Designing a nanobody against a Chryseobacterium Tsi6 domain-containing protein

Target sequence: MPILKPQIIQSNIRDLEASRNNQYNRYLLNKISVIIEGLVKSKDKNYGERFKEIQLILAGLREPYDISTGNLINAETKSIILDLYEEVIEILKSY

Starting nanobody, numbered sequentially along the chain: EVQLVESGGGQVETGGSLRLSCQASGSLFSIQLMAWFRQRPGKEREFVATITSNGGTITYGSSVKGRFTISRDNAKSTVYLQMNSLKPEDTAVYYCYAYHRRRYSWGQGTQVTVSS

A model of the two together, with the target as the first chain:
Amino acid sequence: MPILKPQIIQSNIRDLEASRNNQYNRYLLNKISVIIEGLVKSKDKNYGERFKEIQLILAGLREPYDISTGNLINAETKSIILDLYEEVIEILKSY
Amino acid sequence: EVQLVESGGGQVETGGSLRLSCQASGSLFSIQLMAWFRQRPGKEREFVATITSNGGTITYGSSVKGRFTISRDNAKSTVYLQMNSLKPEDTAVYYCYAYHRRRYSWGQGTQVTVSS
């Protein structure tokens, strides 16, 4: 049964905390998406279903858009991404 | 917490059209994001379409892009999914989803069945 290892938890917290100050929504979305993928694979019994739900939400925030701009400029989308950052950080700190 | 009621599901032939509705109730007037997800037989739930509160961002899953259209009526707290050119692989339970300030709500789902 896979469980979250303390070193992985701390690394993910550190990555999210550092990334949330990035001014490019594309980097924000990609960073949390990679972390969530790993968290879903852990099949955590307490938060595994919430991680899957967050993964679904993130899929809906990915825009097919012009690569030349390179980021999400919509303030509503950024606010949602940052809310998800804070939620995931809070969950990881609770371990 | 917002409650979501889906309607408009049913049975339709390949090539046909359906319009799903999702009305939000018991919540704040302005919902940041509304979305449709679906669960096809034997599959996990998957993303179909999203729309933000002002309609400024609309995103579609690759398998439905060009065939489905999401729209939103903020005054009625309702989101619509117009489904055209339906295929048997669109057969699924369709779920409405709402997000507002870290509050999450799912509807009960509405069945769409596309016959060959």

Every structure and binding outcome here is computed by a predictive model rather than measured.

The first variant puts phenylalanine in place of Arg102, a binder CDR3 residue that lies against the target's Asp83 and forms a salt bridge with Glu90. What is this likely to do to binding?

Result: Likely diminish it, so the starting sequence remains the working design. Phe102 only grazes the target's Asp83 and Glu87. Although the binder's Arg101 picks up a salt bridge to Asp83, the ring seems to offer too little here to replace the lost charge pair.

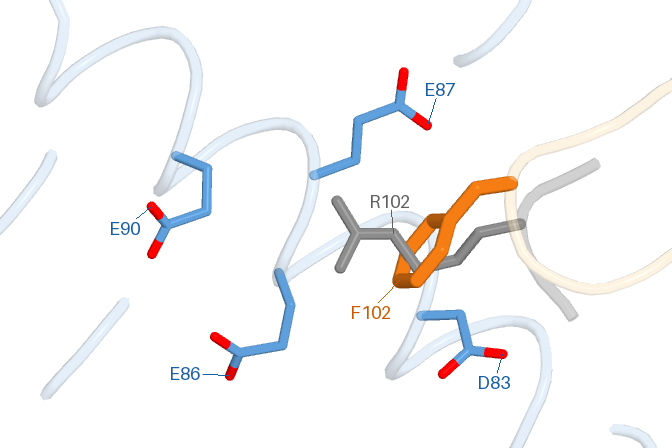
Phenylalanine (new, orange) in place of Arg102 (old, gray), with the target's Asp83, Glu86, Glu87 and Glu90 in blue. Dashes in these pictures mark polar contacts in a single prediction; the description keeps to bonds found in a majority of the models.

In the binder's CDR2, Thr52 and Ser53 both hydrogen-bond to the target's Glu76. With asparagine in place of Thr52 and isoleucine in place of Ser53, is the predicted effect on affinity positive, negative or null?

Result: Negative. Asn52 still rests on Glu76 but bonds to the target's Thr77 instead, while Ile53 hardly reaches Glu76. Removing the hydroxyls that served this carboxylate is the probable cost, though neither substitution can be blamed individually.

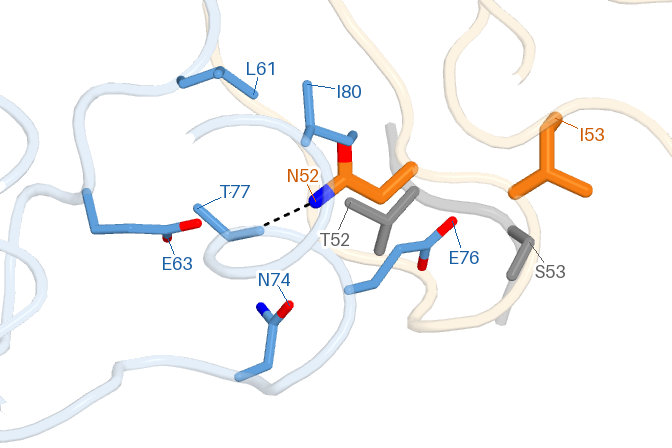
Asparagine and isoleucine in place of Thr52 and Ser53, near the target's Asn74, Glu76 and Thr77.

Also in CDR2, Gly55 has no stable contact with the target, and Thr57 hydrogen-bonds to its Asn74. Does asparagine in place of Gly55, with tyrosine in place of Thr57, improve predicted binding?

Result: No, it is neither better nor worse, and the working design stands. Asn55 finds no lasting partner, and Tyr57 lies against the target's Glu63 and Asn74. The added ring contact may roughly offset the lost hydrogen bond.

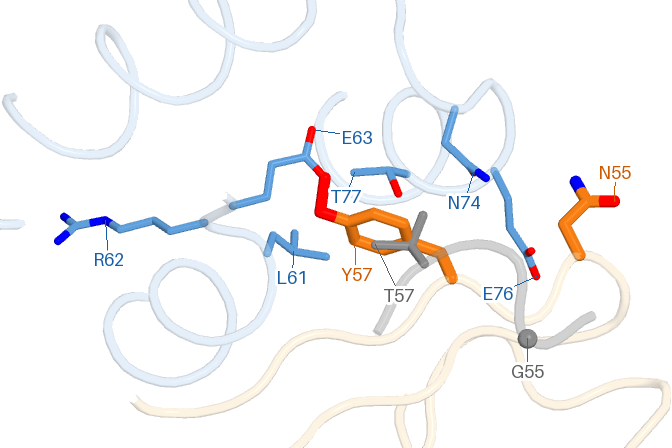
Asparagine and tyrosine in place of Gly55 and Thr57, near the target's Glu63, Asn74 and Glu76.

The binder's Asn54, in CDR2, just brushes the target's Glu76, while Tyr104, in CDR3, packs against and hydrogen-bonds to Arg50 and Glu87. What do lysine in place of Asn54 and glycine in place of Tyr104 do to modelled binding?

Result: They enhance it, and both enter the working design. Lys54 settles against Glu76 and bonds to it through the backbone. Gly104 gives up the tyrosine's contacts, but the binder's Tyr97 gains a hydrogen bond to the target's Glu53, and Tyr99 reaches Ile57. Removing a bulky ring may let CDR3 seat better, and lysine may suit the acidic surface, but the credit cannot be divided.

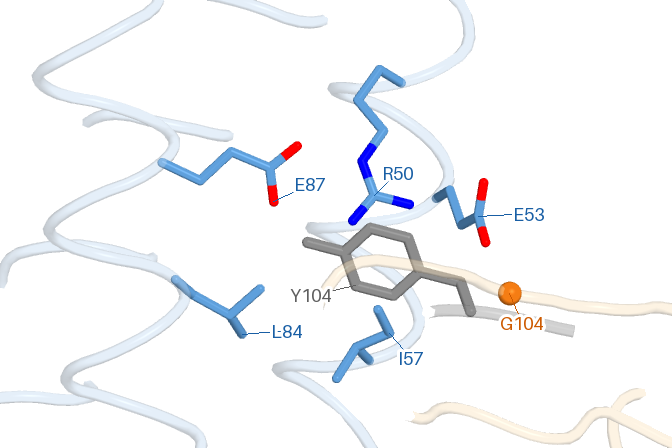
Glycine in place of Tyr104, near the target's Arg50, Glu53, Ile57 and Glu87.

In this working design, Gly55 still lacks a steady partner. Arg102 touches the target's Glu87, pairs with Glu90 and makes a backbone hydrogen bond to Arg50. Do asparagine in place of Gly55 and phenylalanine in place of Arg102 do anything to predicted binding?

Result: Yes, they strengthen it, and both are kept. Asn55 now meets the target's Glu76 with a backbone hydrogen bond, Phe102 lies across Glu87 and Glu90, and the binder's Arg101 forms a salt bridge with Asp83. Neither substitution appeared in a winning variant before, so the changes at 54 and 104 may have repositioned the loops to accommodate them.

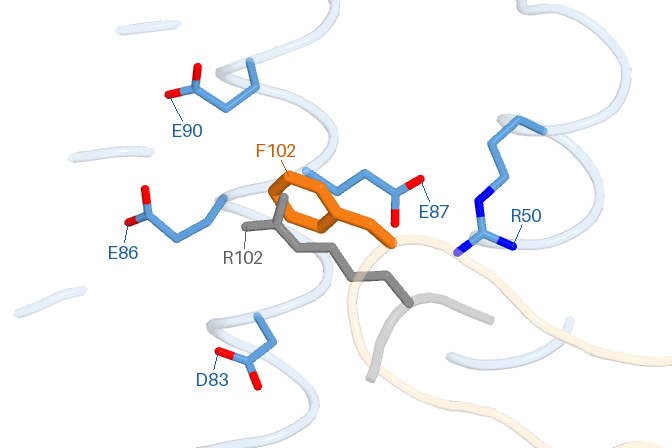
Phenylalanine in place of Arg102, near the target's Asp83, Glu87 and Glu90.

The binder's Leu33, in CDR1, touches the target's Ile80. Tyr97, in CDR3, rests on Ile57 and Glu53 and hydrogen-bonds to the latter. What is the predicted verdict on phenylalanine in place of Leu33 with histidine in place of Tyr97?

Result: Strongly detrimental. Phe33 reaches both isoleucines, but His97 keeps only Ile57, leaving the binder's Trp106 to bond with Glu53. The shorter histidine probably cannot do the tyrosine's job, and the larger ring at 33 may also crowd the interface.

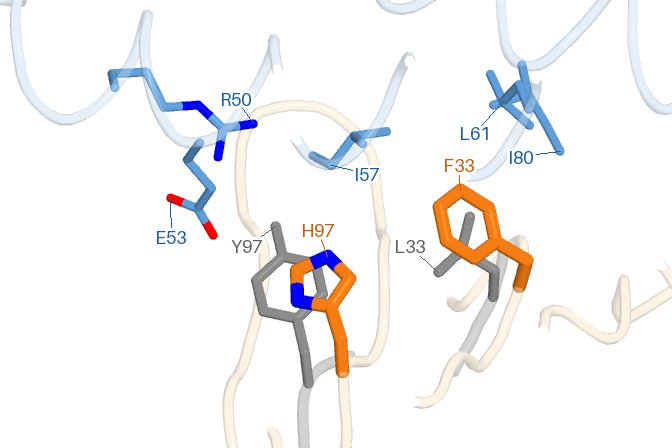
Phenylalanine and histidine in place of Leu33 and Tyr97, near the target's Glu53, Ile57 and Ile80.

The binder's Thr57 still hydrogen-bonds to the target's Asn74. What is tyrosine in place of Thr57, on its own, likely to do to binding?

Result: Likely nothing, so threonine stays. Tyr57 leans on Asn74 without the hydrogen bond, and the binder's Asn55 loses its packing against Glu76. This position appears to accept either side chain.

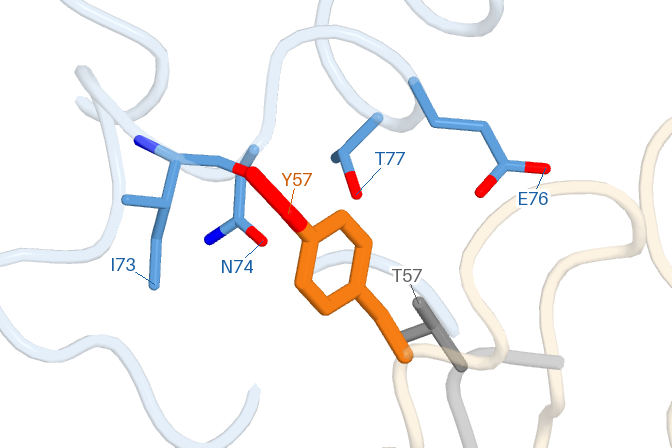
Tyrosine in place of Thr57, near the target's Asn74 and Glu76.

Thr59, in the binder's CDR2, touches the target's Gly60, and Phe102 covers Glu87 and Glu90. With serine in place of Thr59 and tyrosine in place of Phe102, is the predicted effect on affinity positive, negative or null?

Result: Null, and neither is adopted. Ser59, a methyl group smaller, nearly loses Gly60, while Tyr102 keeps the ring's contacts and adds a hydrogen bond to Glu90. The two effects may be small or may cancel.

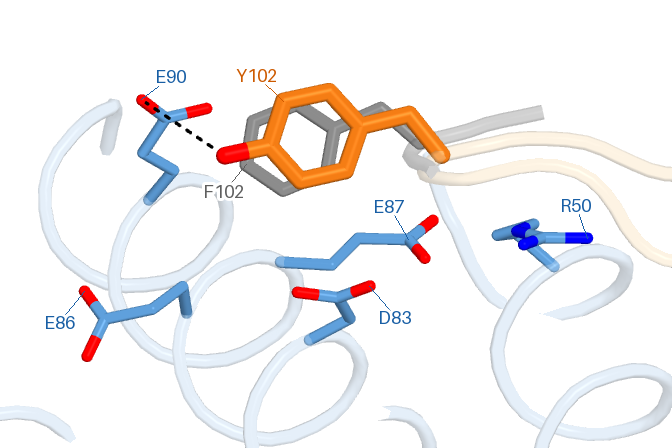
Tyrosine in place of Phe102, near the target's Glu86, Glu87 and Glu90.

Tyr99, in the binder's CDR3, sits against the target's Ile57, Ile80 and Leu84. Does valine in place of Tyr99 represent an improvement in predicted binding?

Result: No, a large regression. The model no longer places the binder with confidence, so no new contacts can be described. Valine is hydrophobic but probably too short to span this nonpolar patch.

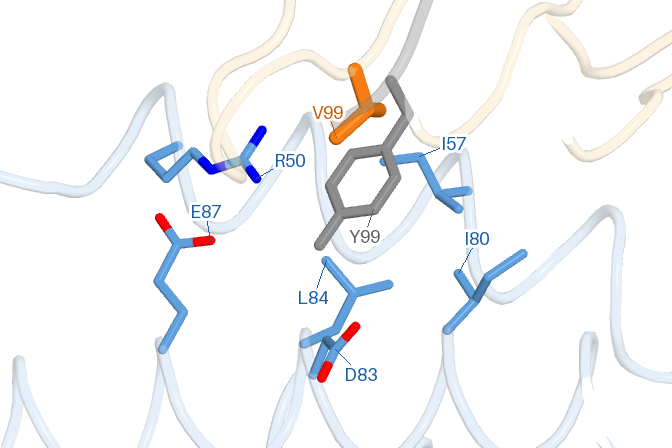
Valine in place of Tyr99, near the target's Ile57, Ile80 and Leu84.

The binder's Phe102 lies on the target's Glu87 and Glu90, and Gly104 is only lightly in touch with Arg50 and Glu53. What do tryptophan in place of Phe102 and arginine in place of Gly104 do to modelled binding?

Result: They impair it. Trp102 extends to the target's Glu86, and Arg104 forms salt bridges with Glu53 and Glu87 but also presses against the positively charged Arg50. Repulsion or added bulk may outweigh the new contacts, though the paired substitutions leave the cause open.

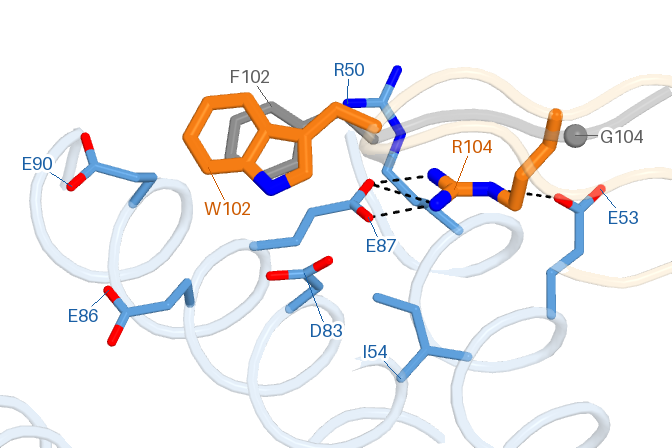
Tryptophan and arginine in place of Phe102 and Gly104, near the target's Arg50, Glu53, Glu87 and Glu90.

Gln32, in the binder's CDR1, touches the target's Ile80 and hydrogen-bonds to Asp83, while Thr52 bonds to Glu76. Do histidine in place of Gln32 and tyrosine in place of Thr52 do anything to predicted binding?

Result: Yes, they weaken it sharply, and no reliable bound arrangement emerges. Rings may fit poorly where a flexible chain and a small hydroxyl made close polar contacts, but either substitution could be responsible.

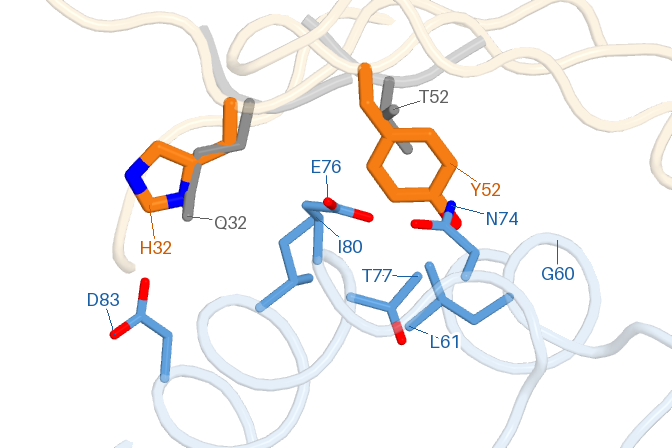
Histidine and tyrosine in place of Gln32 and Thr52, near the target's Glu76, Ile80 and Asp83.

Arg101, in the binder's CDR3, forms a salt bridge with the target's Asp83. What is the predicted verdict on proline in place of Arg101?

Result: Neutral, so arginine stays. Pro101 merely skims the target's Arg50 and Glu87. Elsewhere the binder's His100 gains a backbone hydrogen bond to Arg50, Ser53 bonds to Glu76 and Leu33 touches Leu61, which may compensate for the missing salt bridge.

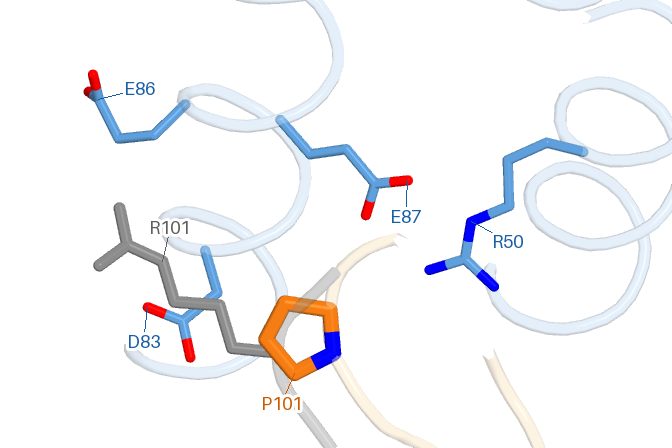
Proline in place of Arg101, near the target's Arg50, Asp83 and Glu87.

Thr50, in the binder's CDR2, sits against the target's Gly60 and hydrogen-bonds to its backbone. What is glutamate in place of Thr50 likely to do to binding?

Result: Likely diminish it greatly. Glu50 still touches Gly60, but the hydrogen bond is gone. A carboxylate cannot donate one as a hydroxyl does, and it probably puts an unpaired negative charge against an already acidic target.

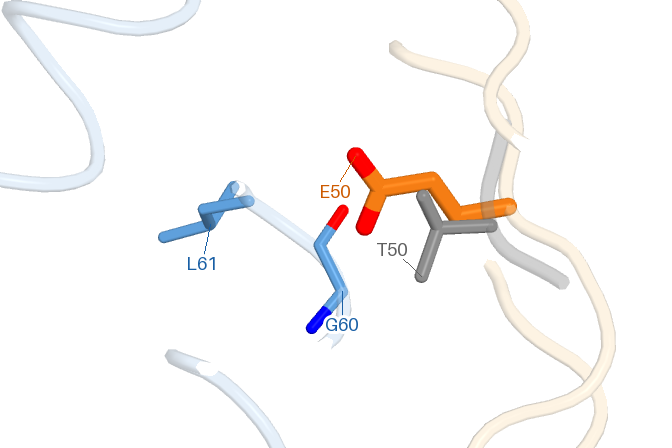
Glutamate in place of Thr50, near the target's Gly60 and Leu61.

The binder's Phe102 rests on the target's Glu87 and Glu90. With tyrosine in place of Phe102 as the only substitution, is the predicted effect on affinity positive, negative or null?

Result: Null, and phenylalanine is retained. Tyr102 stays on Glu87 and hydrogen-bonds to Glu90. The bond may add little because water can satisfy these groups about as well.

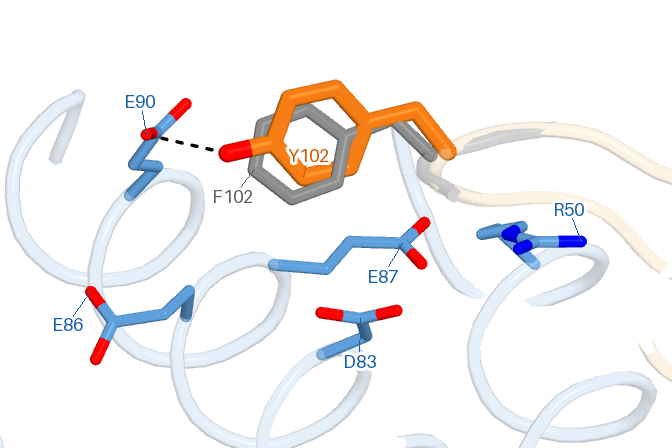
Tyrosine in place of Phe102, near the target's Glu87 and Glu90.

The binder's Gln32 lies along the target's Ile80 and hydrogen-bonds to Asp83. Does lysine in place of Gln32 represent an improvement in predicted binding?

Result: Yes, and Lys32 joins the working design. It keeps the Ile80 contact, forms a salt bridge with Asp83 and hydrogen-bonds to the target's Ser79. The binder's Arg101 also gains a salt bridge to Glu86. Lysine seems to suit the site because its carbon chain can lie on the isoleucine while its charged tip meets the acid.

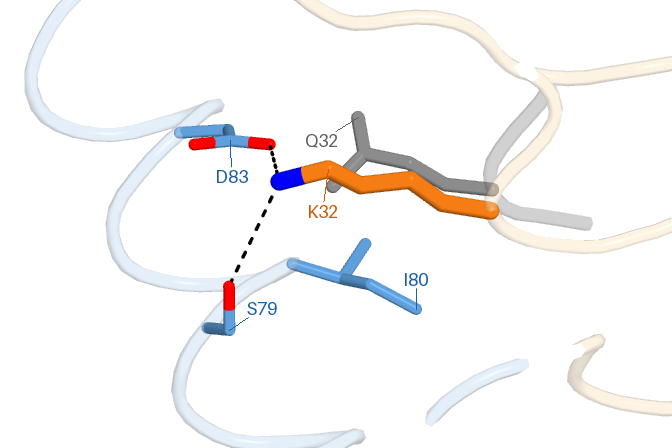
Lysine in place of Gln32, near the target's Ser79, Ile80 and Asp83.

The binder's Tyr99 covers the target's Ile57, Ile80 and Leu84. What does tryptophan in place of Tyr99 do to modelled binding?

Result: It impairs binding, though less than valine did. Trp99 keeps those contacts and adds the target's Asp83, but the binder's Arg101 loses its salt bridge to Glu86. With both a smaller and a larger residue faring worse, tyrosine appears to be about the size this site needs.

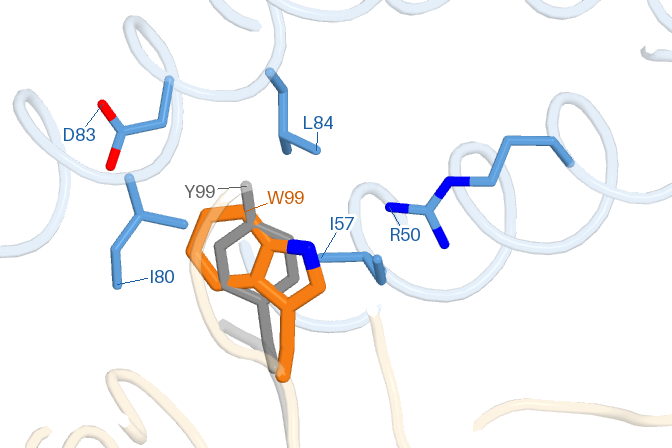
Tryptophan in place of Tyr99, near the target's Ile57, Ile80, Asp83 and Leu84.

The binder's Tyr97 packs against the target's Ile57 and Glu53 and hydrogen-bonds to Glu53. Does isoleucine in place of Tyr97 do anything to predicted binding?

Result: Yes, it weakens it severely. Ile97 holds on to Ile57 but loses Glu53, and the salt bridge from the binder's Arg101 to Glu86 disappears. His97 lost the same Glu53 contacts, suggesting that the position needs tyrosine's reach and hydroxyl.

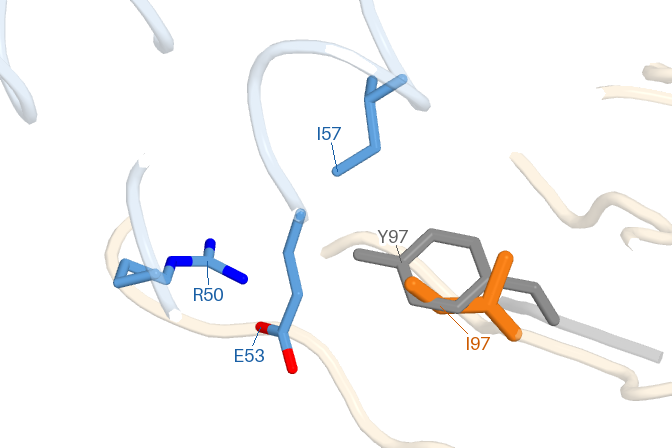
Isoleucine in place of Tyr97, near the target's Arg50, Glu53 and Ile57.

The best design carries Lys32, Lys54, Asn55, Phe102 and Gly104. It is predicted to bind far better than the starting nanobody, with a confidently modelled interface.

Final sequence: EVQLVESGGGQVETGGSLRLSCQASGSLFSIKLMAWFRQRPGKEREFVATITSKNGTITYGSSVKGRFTISRDNAKSTVYLQMNSLKPEDTAVYYCYAYHRFRGSWGQGTQVTVSS

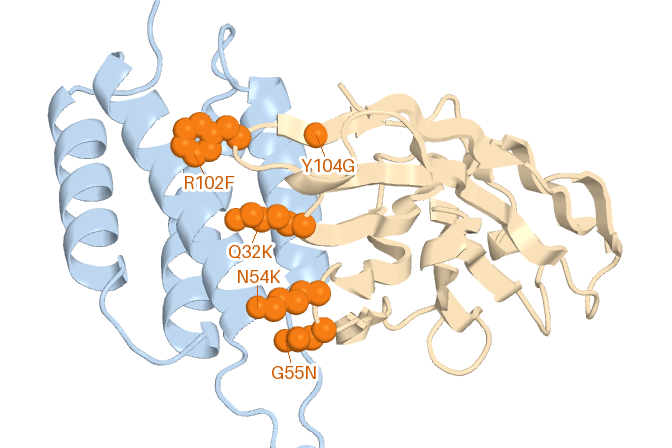
The final complex, with the target in pale blue, the binder in pale orange and the side chains that differ from the start as orange spheres.

Against this target, the predictions favor tyrosine at binder position 99, over the target's Ile57, Ile80 and Leu84, and at 97, bridging Ile57 and Glu53. They also favor a small hydroxyl at 50 for the target's Gly60 backbone, lysine at 32 for Asp83, and hydrogen-bond donors at 52 to 55 around Glu76. The binder's framework residues Phe37, Arg45, Phe47 and Trp106 cover the target's Glu53 to Gly60 stretch but were never varied. With Lys54, Asn55 and Gly104 present, phenylalanine and tyrosine serve equally at 102, and positions 57 and 101 tolerate the replacements tried.

The predictions argue against resizing Tyr99, shortening Tyr97 or putting an acid at 50. Less certainly, since they were changed in pairs, they disfavor replacing Thr52 and placing arginine at 104 beside the target's Arg50. Extra contacts alone do not earn a better prediction, and a substitution that loses in one working design can be part of a gain in another.